Client: What surface of 4-hydroxyphenylacetate 3-monooxygenase reductase component does this 77-residue minibinder cover?

The target is: MTVSVETFRSTMALFPGAVNVITTGAGELRRGITATAVCSVTDSPPSILVCVNKKTGTCAEITRSGRFSVQLLGEEQTSLAMTFAGTDGLTGAEKFDNIEWSECPLGLPQIDDAIASISCEVSTSTEAGSHQVFIGRIEHMQTGQGEALVYAQSKFHKLANVHQR

The starting binder is: DDDDDDDDYNEEFGIKNFSPKAQKRIKEERKKVKDLRKQGKRGSEEWKKQVKKARRIIQRYVERQRDGGSDDEDDDD

In silico complex, binder last:
Amino acid sequence: MTVSVETFRSTMALFPGAVNVITTGAGELRRGITATAVCSVTDSPPSILVCVNKKTGTCAEITRSGRFSVQLLGEEQTSLAMTFAGTDGLTGAEKFDNIEWSECPLGLPQIDDAIASISCEVSTSTEAGSHQVFIGRIEHMQTGQGEALVYAQSKFHKLANVHQR
Amino acid sequence: DDDDDDDDYNEEFGIKNFSPKAQKRIKEERKKVKDLRKQGKRGSEEWKKQVKKARRIIQRYVERQRDGGSDDEDDDD
Repeated sequence: MTVSVETFRSTMALFPGAVNVITTGAGELRRGITATAVCSVTDSPPSILVCVNKKTGTCAEITRSGRFSVQLLGEEQTSLAMTFAGTDGLTGAEKFDNIEWSECPLGLPQIDDAIASISCEVSTSTEAGSHQVFIGRIEHMQTGQGEALVYAQSKFHKLANVHQR
Repeated sequence: DDDDDDDDYNEEFGIKNFSPKAQKRIKEERKKVKDLRKQGKRGSEEWKKQVKKARRIIQRYVERQRDGGSDDEDDDD
């Protein structure tokens, strides 16, 4: 007997995650997807992983180009999170319309006011069911300002200190 | 939702948990964006206005949900 998809999804929703936009593609190939499945892997060499649904254009473009970037969204960027999750009807490069973005040193799109941007070359990838796991060697990082946007229990949240000062 | 078929979507961040009113409004604004694309109006002033409007409306419903708004309001009990 295996765990039901329903139990899996409801349980995983309890795990709070930082909200990111994974981006890839140069020029008019630019695209991106909102995700929480981003994780530090090692500092030798500095590497992260991302998990991306195999059916998405983002997965296909990362596979083709061997490159991706990750932008950590700030607590006021919920509309961007929803755009890159596919909510407002924009697709592909259109998702970057009316936002401040630029090219990272690898030629990939990055969101200018994200809290952090991390640009990677894929070092290893592996299939896990519906998703591809990409481990990326970090080639460029930059940090901005602000507090991270959090997602849990099907809602967006802000970080709060557990200790009052 | 028709928009999830081939594009970069993540159903984890879907609107199914929003109220029926919010879902309807968001789908209406999304359709206006799609209609403008079909008319070849990407990049026009009309496109820019509609994109900004759709994002603002979605953000408003997201904030209501986070603050205990329409999707979390309950019966009298």

Consultant: An acidic loop near the binder's N-terminus lies across target strands bearing R31, I33 and Y151. The binder's two helices cover the target's helices and loops from about T78 to N98 and reach its F156. Every structure and outcome here comes from computation, with no binding measurements behind it.

Client: What do Q65I and R66M do in the binder's second helix?

Consultant: Computed binding is about the same. Q65 only grazes target S154 and K155, while isoleucine rests against K155. Methionine keeps the arginine's contact with target F156 and replaces a like-charge encounter with target K158 by packing. That sounds favorable, yet the start remains the best design so far.

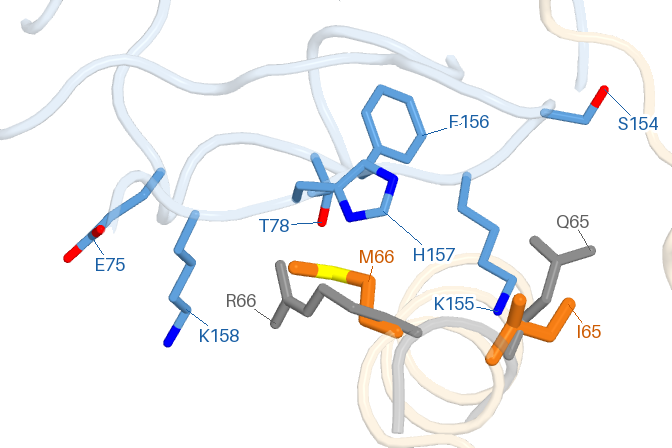
Q65I and R66M near target K155, F156 and K158, with old side chains gray, new ones orange and target residues blue. Dashes in these pictures mark polar contacts in a single prediction; the discussion ignores those that don't recur across predictions.

Client: How about F13I in the loop, with R66Q?

Consultant: Predicted binding hardly moves. F13 nestles among target V19, T34, A85, Y151 and F156, and the smaller isoleucine gives up A85 and F156. Q66 adds a hydrogen bond to the backbone of target F156. Gains and losses may cancel, and neither mutation is kept.

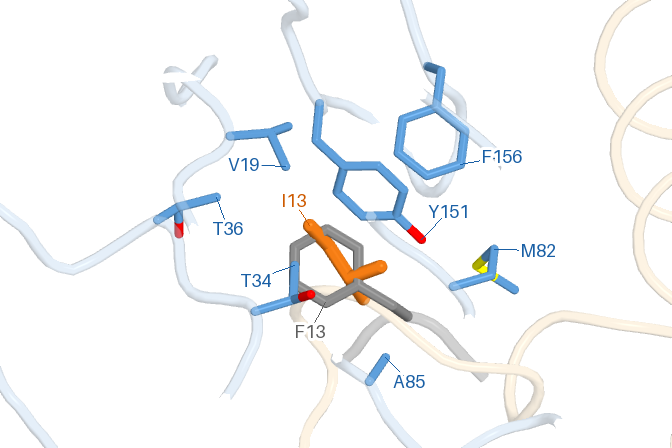
F13I among target V19, T34, A85, Y151 and F156.

Client: And R42N with K48T?

Consultant: Expected binding stays level. R42, between the helices, lies against target E94 and forms a salt bridge with target D97, whereas asparagine just brushes E94. In the second helix, T48 loses most of the lysine's contact with target N98. Those contacts appear dispensable.

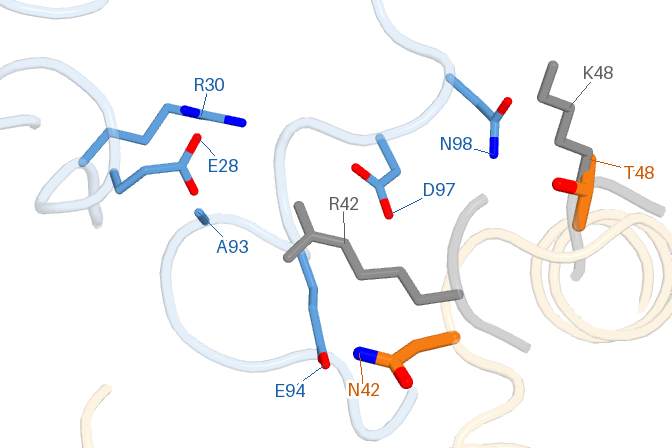
R42N and K48T near target E94, D97 and N98.

Client: What happens with E12R and V33K?

Consultant: Computed binding goes down. Loop residue E12 hydrogen-bonds to target Y151 through its backbone, and arginine adds bonds to target T36 and the backbone of target F15 and Y151. In the first helix, K33 keeps valine's contact with target L90 and reaches the backbone of target D88. However, binder D8 loses its salt bridge to target R31, so the local gains may come at a cost along the loop. Either mutation could be responsible.

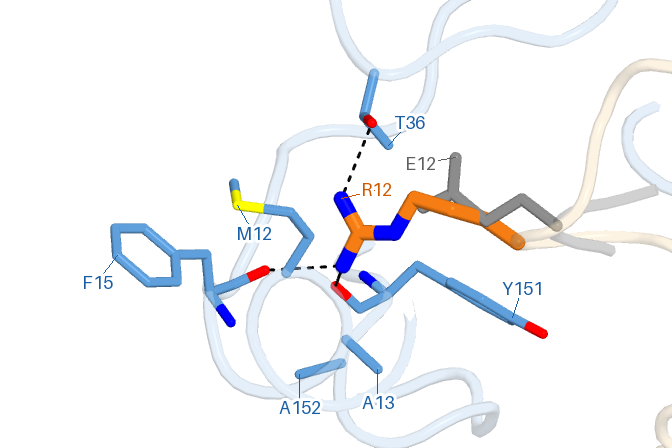
E12R beside target F15, T36 and Y151.

Client: What about E28K in the first helix?

Consultant: It leaves predicted binding essentially unchanged. Neither side chain makes lasting contact with the target, which probably explains why reversing the charge matters so little.

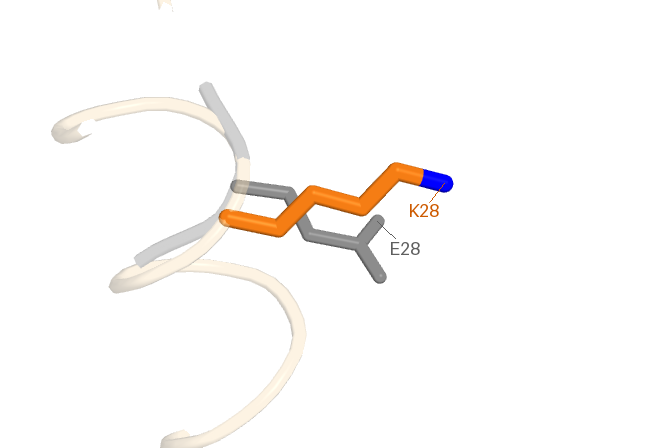
E28K, with no target residue near enough to draw.

Client: And R37K together with D72L?

Consultant: That design is a poorer predicted binder. From the first helix, R37 pairs with target E94 and hydrogen-bonds to the backbone of target G89. Lysine keeps the salt bridge but loses the backbone bond, perhaps because it lacks arginine's broad, forked tip. Binder position 72 stays clear of the target either way, making R37K the likelier cause, though it isn't isolated.

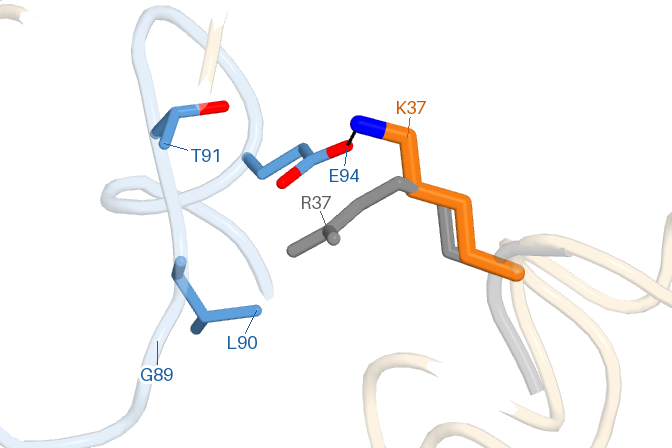
R37K near target G89, L90 and E94.

Client: What does W47Y do in the second helix?

Consultant: Computed binding drops sharply. Tryptophan covers target L90 and E94 and hydrogen-bonds to target D97. Tyrosine bonds to E94 but lets go of the others, and binder R30 and R55 also lose hydrogen bonds. The larger ring seems to seat this part of the binder, so W47 stays.

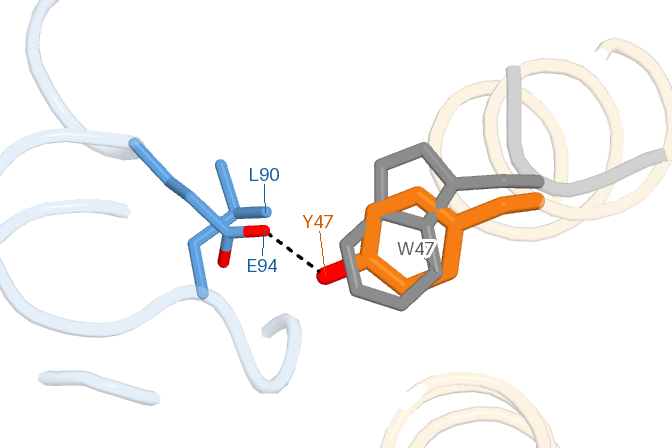
W47Y beside target L90 and E94, with the old binder overlaid on the new pose.

Client: How does N17Q fare?

Consultant: It is predicted to impair binding. This loop asparagine hydrogen-bonds to target S154, while glutamine merely leans against it. The amide is the same, so the extra carbon probably spoils its placement.

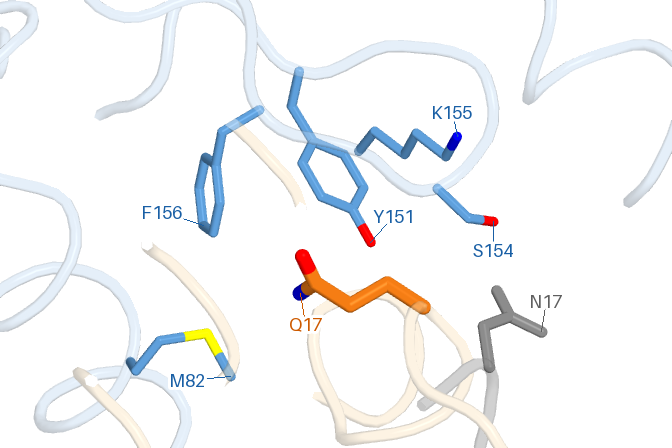
N17Q near target Y151, S154 and F156.

Client: And Q59S in the second helix?

Consultant: Computed binding holds steady. Glutamine and serine both only skim target T78 and S79, so there seems little to lose. The start is still the best design so far.

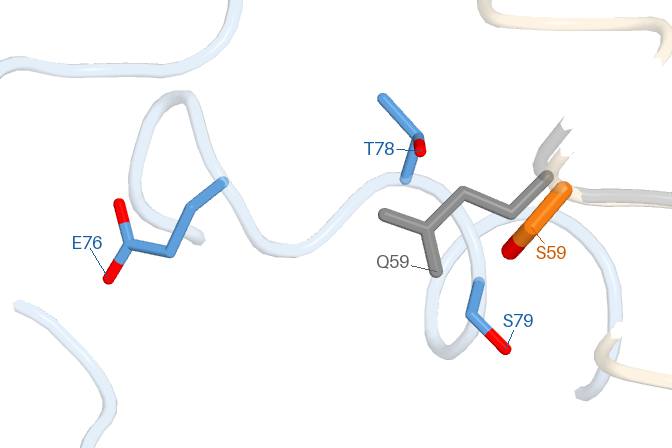
Q59S near target E76, T78 and S79.

Client: What about Q65K?

Consultant: Computed binding goes up, making this the best design so far. Where glutamine hardly reached them, lysine lies along target S154 and K155 and hydrogen-bonds to the S154 backbone. The earlier isoleucine offered packing without that bond, which suggests that a long side chain ending in a donor suits this edge. In the binder's loop, E12 and F13 also gain contact with target T36, and N17 switches its hydrogen bond to target Y151. Q65K is carried forward.

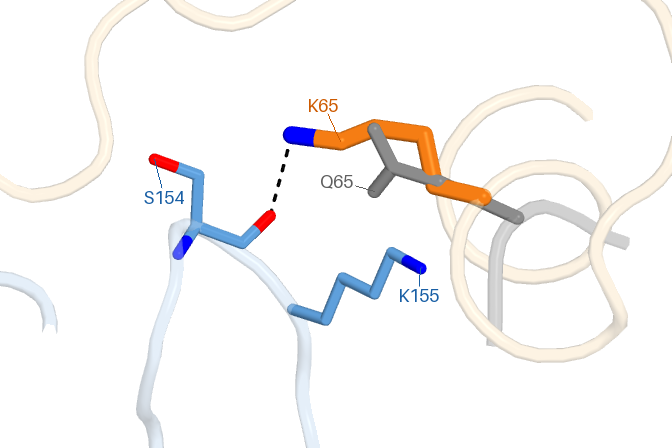
Q65K beside target S154 and K155.

Client: On that background, what do D7Q and R30T do?

Consultant: The result is expected to be a weaker binder. In the best design so far, loop residue D7 pairs with target R31 and bonds to the backbone of target G57, and glutamine does neither. Binder R30, in the first helix, bonds to the backbone of target G86 and T87, while the short threonine only touches target D88 and G89. The binder also shifts position, and either loss could contribute.

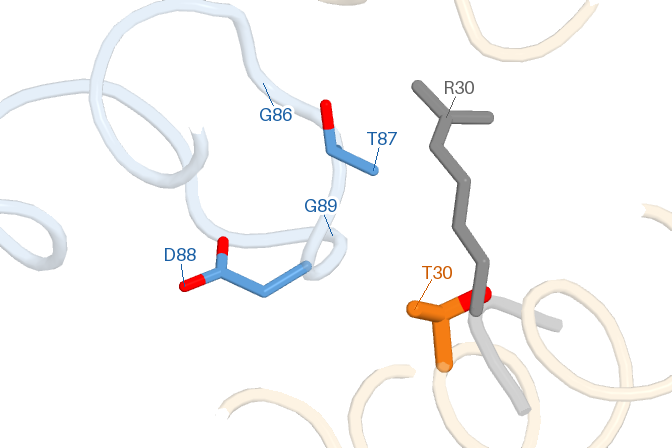
R30T against target G86, T87, D88 and G89.

Client: And D8E with R66K?

Consultant: Together they are predicted to impair binding. D8 forms a salt bridge with target R31, sits against target I33 and hydrogen-bonds to target G57, T58 and K95. Glutamate has the same charge but finds no stable contact, and binder N10 loses contacts too. Binder position 66 only grazes target F156 with either residue, so I suspect the loop needs aspartate's shorter reach.

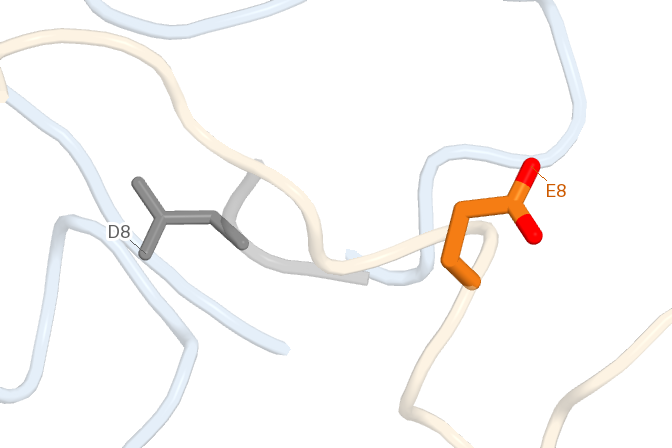
D8E, with the old binder overlaid on the new pose and no target residue near enough to draw.

Client: What does E12L do alone?

Consultant: Predicted binding falls. Glutamate hydrogen-bonds to target T36 and, through its backbone, to target Y151. Leucine trades those bonds for packing against target T34, A35, Y151 and F156. The pose moves, and binder D6 takes over the contacts of D8 with target R31 and I33. A greasy side chain here may pull the loop out of register.

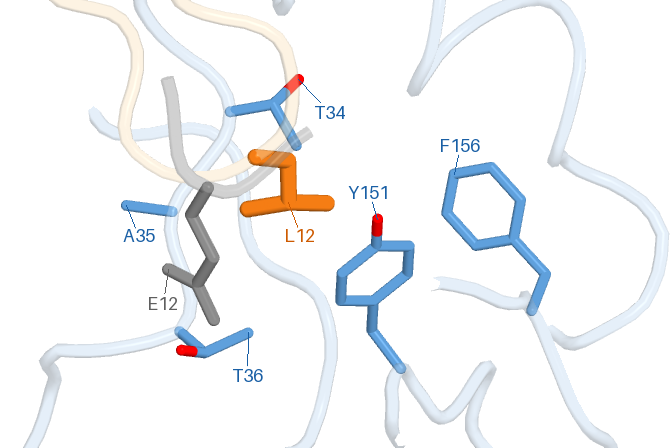
E12L among target T34, A35, T36, Y151 and F156.

Client: How about R42Y with R55Q?

Consultant: That is a better predicted binder, and it becomes the best design so far. Y42 still lies against target E94, exchanging a salt bridge there for a hydrogen bond to target D97. In the second helix, Q55 keeps the bond to target T83 and replaces arginine's salt bridge to target D88 with a hydrogen bond. Neutral polar groups may fit this acidic patch more comfortably, but neither mutation can be credited alone. Both are kept alongside Q65K.

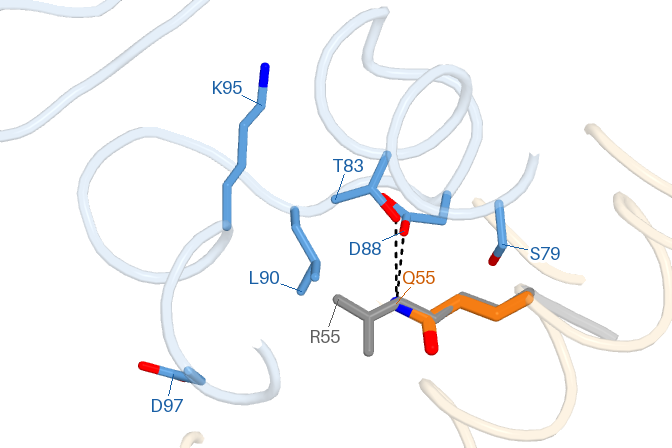
R55Q near target T83, D88 and L90.

Client: What comes of E12V and I15N?

Consultant: Computed binding goes down. Valine keeps the contacts with target Y151 but loses those with target T36. Further along the loop, I15 rests on target T87, whereas asparagine finds no steady partner. Either loss might account for it.

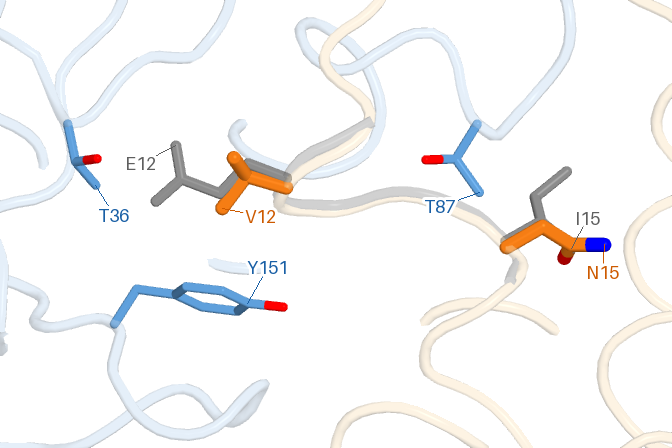
E12V and I15N near target T36, T87 and Y151.

Client: And D8T with R30Y?

Consultant: This design is expected to be a much weaker binder. T8 abandons aspartate's network around target R31 and T58 and touches target H131 instead as the binder shifts. Y30 stays against target T87 and G89 but lacks arginine's bond to the backbone of target G86. Disturbing both sites together plausibly explains the size of the drop.

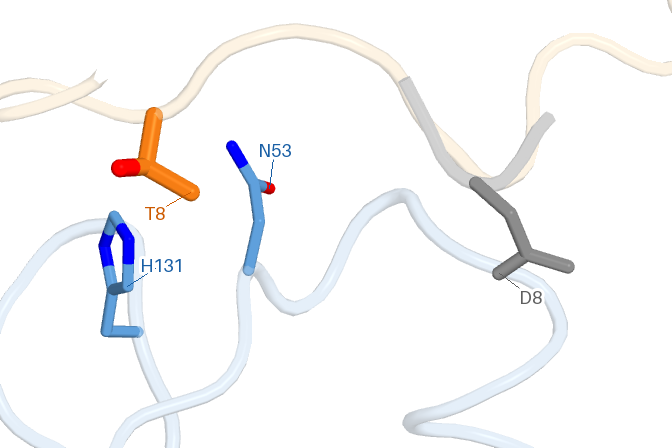
D8T near target N53 and H131, with the old binder overlaid on the new pose.

Client: What about R66M by itself?

Consultant: Predicted binding is much the same, so it isn't kept. Arginine and methionine both lie against target F156, which suggests the charge matters little here.

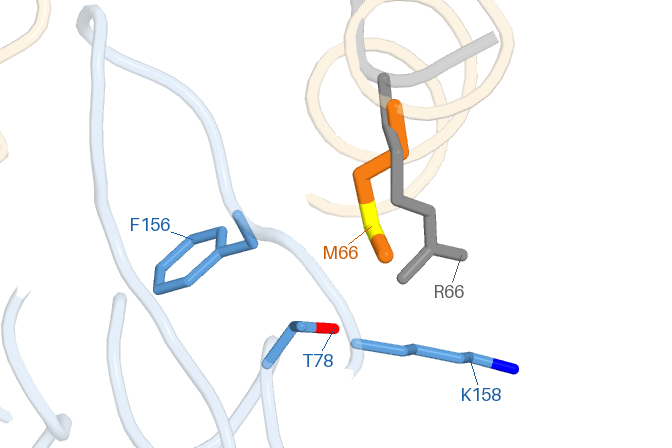
R66M near target T78, F156 and K158.

Client: Which design is best overall?

Consultant: The one carrying R42Y, R55Q and Q65K. It is a better predicted binder than the start, and its interface is modelled with confidence.

Its sequence is: DDDDDDDDYNEEFGIKNFSPKAQKRIKEERKKVKDLRKQGKYGSEEWKKQVKKAQRIIQRYVERKRDGGSDDEDDDD

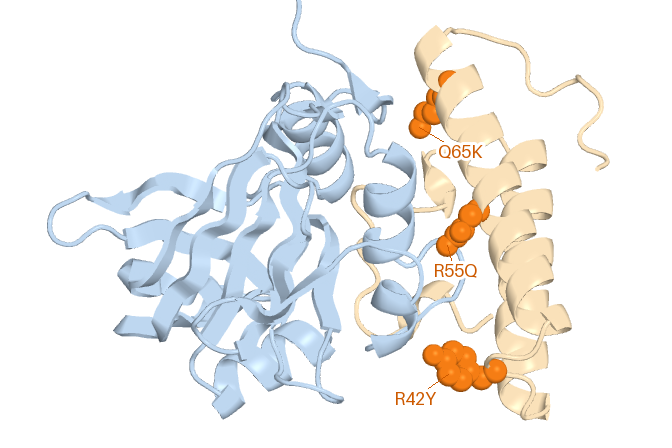
The whole final complex, with the target pale blue, the binder pale orange and the side chains from R42Y, R55Q and Q65K as orange spheres.

Client: So what does this target want from a binder?

Consultant: In the binder's loop, the predictions favor aspartates at 7 and 8 facing target R31, glutamate at 12 beside target T36 and Y151, a hydrophobic residue at 13 and the short amide of N17. Around target G86 to E94, they favor the large ring of W47 and arginines at binder positions 30 and 37 that can reach the target's backbone. They also favor binder Y42 and Q55 as a pair, and lysine at 65 bonding to target S154.

They argue against shrinking W47 to tyrosine, lengthening N17 or making binder position 12 hydrophobic. Replacing binder D7, D8, R30 or R37 also looks risky, though that evidence comes from paired mutations. Binder positions 28, 59 and 66 appear tolerant. At the main contacts, avoid assuming that a similar side chain will do, since predicted binding seems to depend on length and hydrogen-bond geometry as well as charge.